# A minibinder against Vibrio nucleoside 2-deoxyribosyltransferase

A surface that mixes oily and charged side chains poses a double problem: a binder has to cover the nonpolar parts without leaving nearby polar groups cut off from both water and a partner. This site on nucleoside 2-deoxyribosyltransferase from Vibrio is such a surface, with aromatic and aliphatic residues beside arginine, lysine and aspartate. All structures and outcomes described here are computed predictions, and none is a measurement.

Target sequence: MKKVYIAGPMTGLPEINKPAFFAMEEELKSRGCIVMNPAILPDGFEWEEYMHICIPMMACCDTVVFLDGWQLSKGARLEYDKAVEMGKQLVTKPLLESKVA

Starting minibinder, 83 residues: NMKAIIAQKAVAKLEKDPTMDNYLEAVKAISDIFDYFMDEYGGDGGLDEDALGDEDKLLLQQGRTMQVTLFKLFAIVLELMAQ

The binder meets the target through helix 2, helix 3 and the loop between them. Mutations are always in the binder, and each variant is built on and compared with the reference, the best design up to that point.

## The surface around target Y80

The first variant is Y23F+Q67D. In the starting design, Y23 and Q67 both hydrogen-bond to target Y80, with Y23 also lying against target V84 and Q67 against target W70. The variant ranks far better and becomes the reference. F23 and D67 keep the nonpolar contacts, the bonds to target Y80 disappear, and D67 bonds to target Q71. Shedding a hydroxyl that is costly to bury may help, as may the new bond, but the pair does not separate these effects.

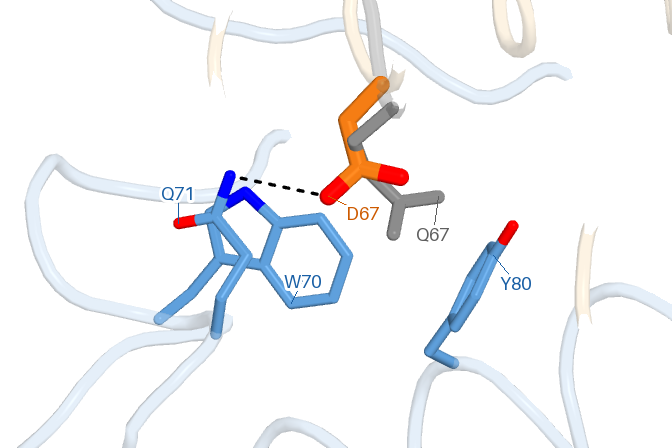
Q67D beside target W70, Q71 and Y80, with the old side chain gray, the new one orange and target residues blue. In every panel, a dashed line is a polar contact in that particular model; only those that persist from model to model count as bonds in the text.

V27K+G46Y changes a valine resting on target Y80 and a loop glycine with no lasting contact. Predicted binding tightens, and both mutations pass into the reference. K27 reaches along target Y80 and V84 and forms a salt bridge with target D81, while Y46 only grazes target L13. Binder M38 also gains target R77, and binder D44 loses target T11. The lysine is the likelier contributor, since its hydrocarbon stem and charged tip suit this mixed patch.

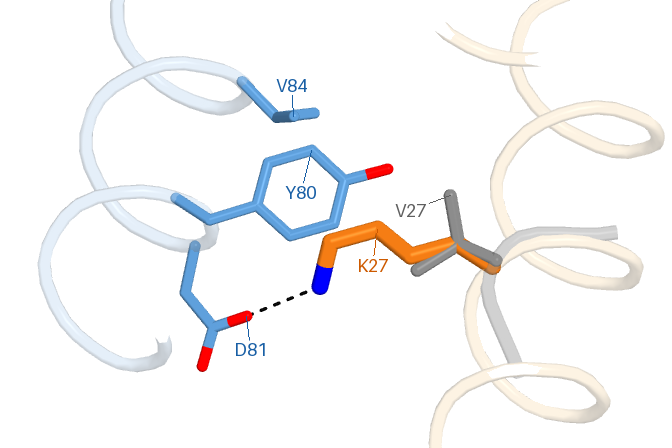
V27K with target Y80, D81 and V84.

## The aromatic pocket and its flanks

D67L+F71W replaces the aspartate beside target W70 and Q71, along with a phenylalanine in the pocket formed by target F66, W70, Y80, L90, V91 and T92. It ranks far worse. The binder can no longer be placed reliably, so its new contacts are unknown. The indole may be too bulky, and leucine cannot supply the hydrogen bond at 67.

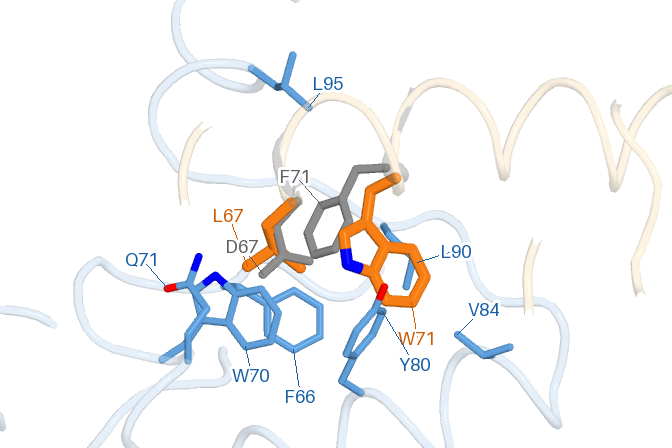
D67L+F71W overlaid on the reference pose, among target F66, W70, Q71, Y80 and L90.

D67L+F71H alters the same contacts, this time with histidine in the pocket. Binding is predicted to be much weaker. L67 touches target W70 and Q71. H71 stays against target W70 and L90 and hydrogen-bonds to target Y80, but loses target F66, V91 and T92, while binder S31 drops a bond to target R77. A smaller, polar ring probably suits the pocket poorly, though L67 may share the blame.

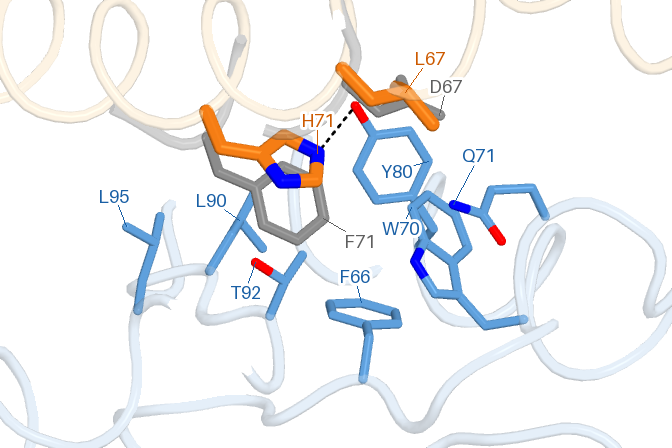
D67L+F71H with target F66, W70, Q71, Y80 and L90.

In F37A+F71S, the pocket phenylalanine changes together with one that just brushes target L72. The result ranks worse. A37 remains marginal, and S71 hydrogen-bonds to target Y80 and T92 but no longer reaches target F66 or W70. Binder V68 and K72 meet target K93, bringing two positive charges close, and binder S31 and D44 lose hydrogen bonds. The new polar bonds apparently cannot replace a buried ring.

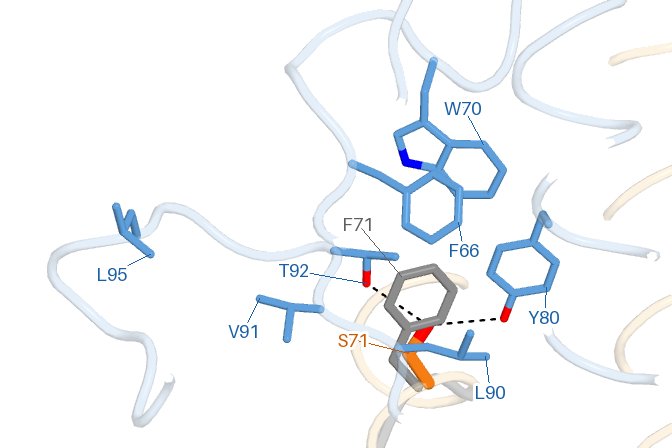
F71S among target F66, W70, Y80, L90 and T92.

D35E+V68S lengthens the aspartate paired with target R77 and puts a hydroxyl where valine meets target L95. This variant is predicted to bind more weakly. Neither new residue holds a contact. Glutamate preserves the charge, so the salt bridge seems to depend on side-chain length, while serine offers a leucine little nonpolar surface.

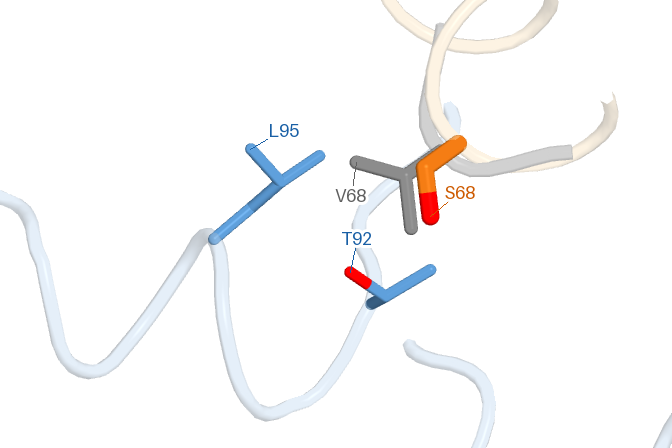
V68S near target T92 and L95.

F37L+F71M returns to the ring at the fringe of target L72 and the ring in the pocket. It ranks far below the reference. L37 makes no stable contact, and M71 reaches the pocket lining except for target V91. Binder M38 leaves target R77, and binder D44 loses its bond to the backbone of target K74. A flexible chain may fill the pocket less well than a flat ring, although the mutation at 37 could also matter.

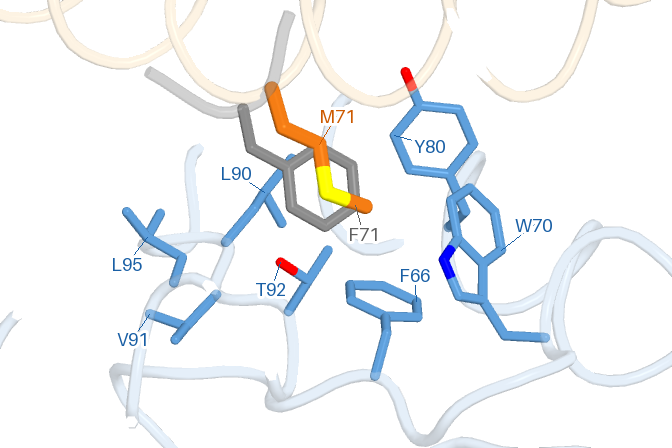
F71M among target F66, W70, Y80, L90 and V91.

K27I+L78W exchanges the lysine bridging to target D81 and a leucine lying over target G87. Predicted binding is far weaker. I27 still covers target Y80 and V84 but cannot form the salt bridge. W78 settles on target V91, and binder F74 also loses target G87. Both the missing charge and the extra bulk against the target loop are plausible costs.

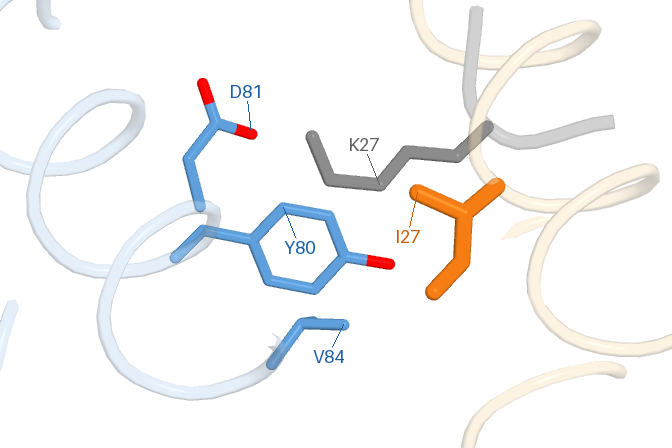
K27I with target Y80, D81 and V84.

## Target R77 and the edges of helix 3

F34D+M38T changes neighbours on binder helix 2: F34 covers target Q71 and L72, and M38 spans target L72, K74 and R77. The variant ranks much worse, and no trustworthy bound arrangement emerges. Short polar side chains presumably remove the nonpolar cover for target L72.

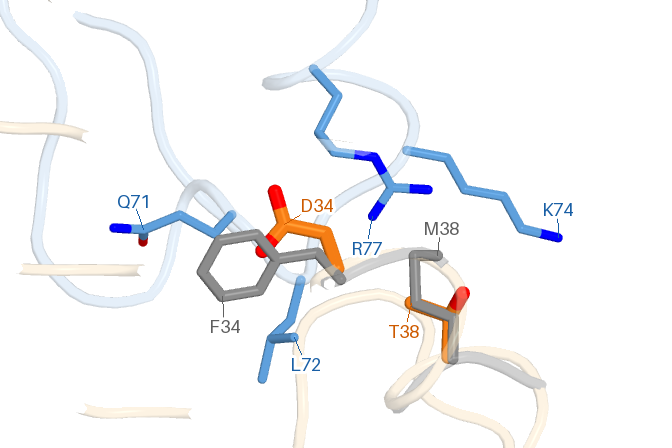
F34D+M38T superimposed on the reference pose, with target Q71, L72, K74 and R77.

S31D+F74Y alters a serine hydrogen-bonded to target R77 and a phenylalanine set against target V84, G87 and L90. Weaker binding is predicted. D31 retains a backbone hydrogen bond with target R77 but brings its negative charge near target D81. Y74 bonds to the backbone of target K88 while giving up target V84 and G87, and binder L78 also leaves that glycine. Repulsion or lost packing could explain the drop.

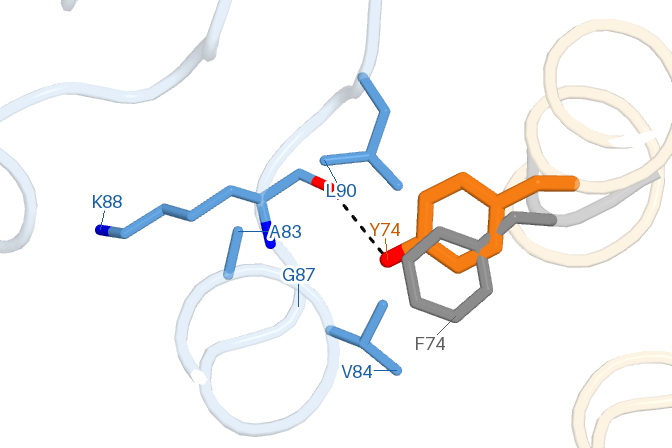
F74Y with target V84, G87, K88 and L90.

S31D+D67Q repeats the mutation beside target R77 and restores glutamine where D67 meets target W70 and Q71. It ranks about level with the reference, which stays unchanged. Here D31 forms a salt bridge with target R77, perhaps offsetting its closeness to target D81, and Q67 again bonds to target Y80. This hints that F74Y caused the preceding loss and Y23F much of the first gain, though effects at 31 and 67 could be cancelling.

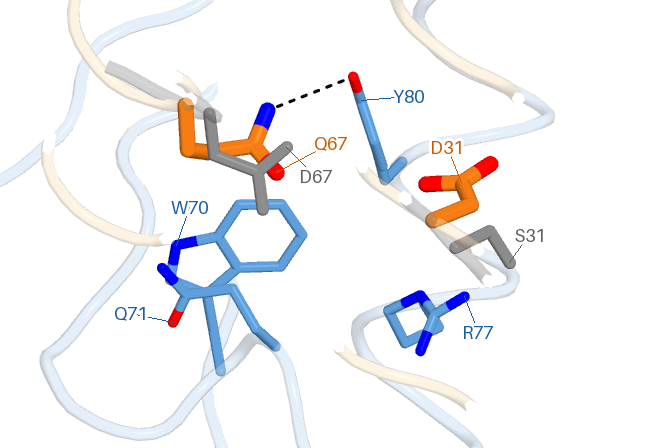
S31D+D67Q with target W70, Q71, R77 and Y80.

F34L+M38Q revisits the pair that covers target L72. The variant ranks worse. L34 touches target Q71 and R77 but leaves the leucine. Q38 stays against target L72 and hydrogen-bonds to its backbone and to target R77. The added bonds seem not to repay the loss of nonpolar contact.

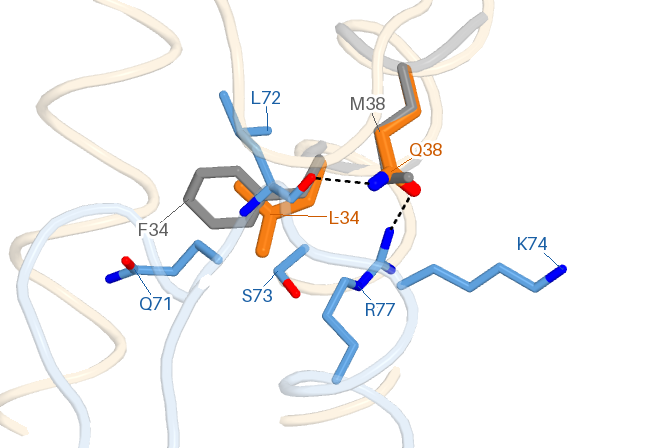
F34L+M38Q with target Q71, L72, K74 and R77.

M38E+L78A replaces the methionine across target L72, K74 and R77 and trims the leucine over target G87. It is predicted to bind more weakly. E38 makes a salt bridge with target R77 but none of the methionine's packing, and A78 falls short of the target. Lost packing at either site may outweigh the new charge pair.

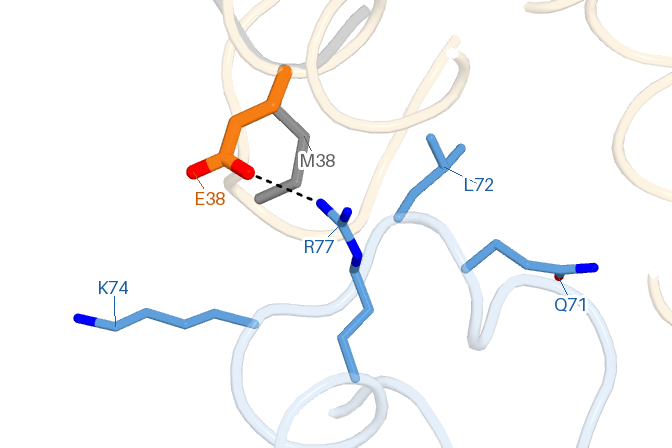
M38E beside target Q71, L72, K74 and R77.

D35Q+V68A neutralizes the partner of target R77 and shortens the valine on target L95. The pair ranks below the reference. Neither replacement stays in contact, and binder S31 loses its backbone bond with target R77. As with D35E+V68S, the salt bridge and the nonpolar contact vanish together, so either could be responsible.

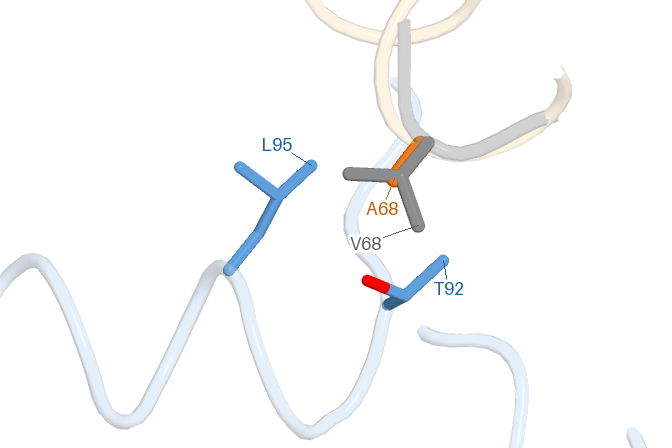
V68A near target T92 and L95.

## The binder loop and the central contacts

M2L+Y46G changes a helix 1 methionine with no regular target partner and the loop tyrosine that skims target L13. Predicted binding is essentially unchanged, and the reference is kept. Neither new residue engages the target. Binder D44 regains target T11, and binder M38 loses target R77. The tyrosine thus looks dispensable, which points to V27K as the source of their joint gain.

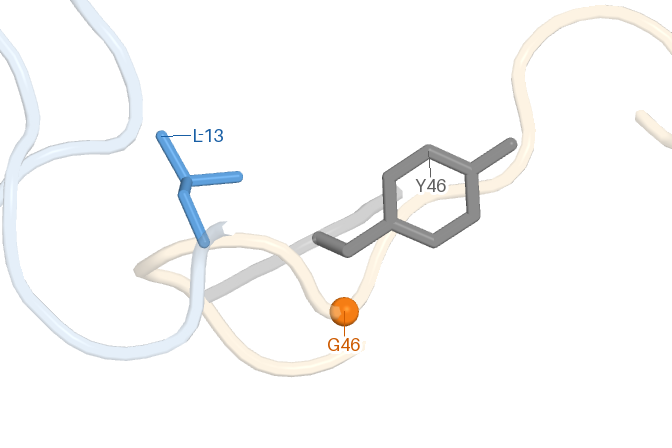
Y46G beside target L13.

F71M+K72E combines methionine in the pocket with a charge reversal at the binder lysine touching target L95. It ranks worse. Both new residues keep their predecessors' partners, so the contacts alone do not explain this. A poorer fit for methionine would agree with F37L+F71M, but the charge change may contribute.

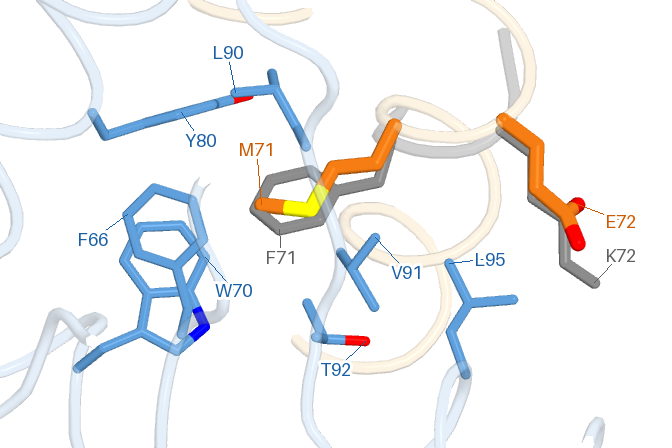
F71M+K72E with target F66, W70, Y80, L90 and L95.

F23L+F71V substitutes aliphatic side chains for the ring on target V84 and the ring in the pocket. Much weaker binding is expected from the prediction. L23 scarcely reaches target V84, V71 touches only target L90 and L95, and binder F74 loses target G87. Both replacements are probably too small for the surfaces they face.

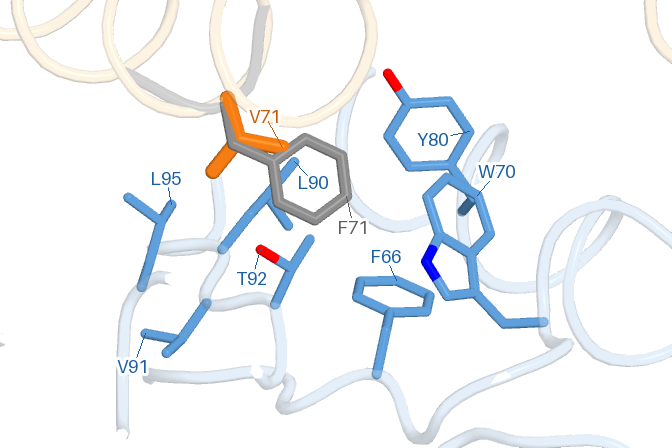
F71V among target F66, W70, Y80, L90 and L95.

L24K+D44L changes a leucine at the margin of target V84 and the loop aspartate that sits against target S73 and K74, hydrogen-bonding to that lysine's backbone. The variant ranks far worse, and its placement is too uncertain to describe. Aspartate can accept a bond from an exposed amide at the start of a helix, so leucine may remove a loop anchor. The new lysine could also disturb binder helix 2.

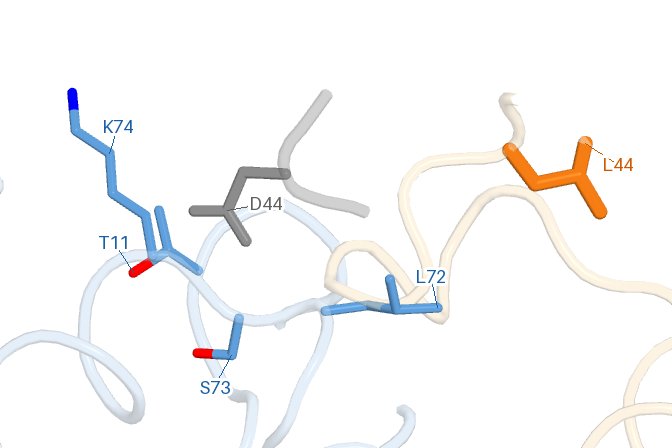
D44L overlaid on the reference pose, with target T11, L72, S73 and K74.

## The interface as a whole

The best design overall is Y23F+V27K+G46Y+Q67D. It ranks far better than the start, and its interface is predicted with confidence.

Final sequence: NMKAIIAQKAVAKLEKDPTMDNFLEAKKAISDIFDYFMDEYGGDGYLDEDALGDEDKLLLQQGRTMDVTLFKLFAIVLELMAQ

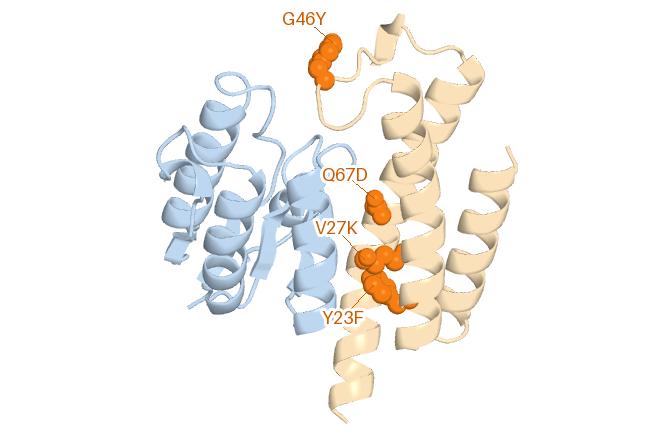
The final complex, with the target pale blue, the binder pale orange and side chains that differ from the start as orange spheres.

The predictions favor phenylalanine at binder position 71, in the pocket around target F66, W70, Y80 and L90. Every variant with a larger, smaller, more polar or more flexible residue there ranks lower, although each carries a second mutation. Around this centre they favor nonpolar cover: F23 on target V84, F34 and M38 on target L72, V68 on target L95, and F74 and L78 near target G87.

The preferred polar residues match their partners in reach as well as chemistry: K27 for target D81, D35 and S31 for target R77, and D44 for the backbone of target K74. Binder positions 2 and 46 appear tolerant, and 67 seems to accept aspartate or glutamine. The modelled results argue against removing these polar anchors, putting tryptophan at 71 or 78, and trading nonpolar packing for an extra hydrogen bond or salt bridge.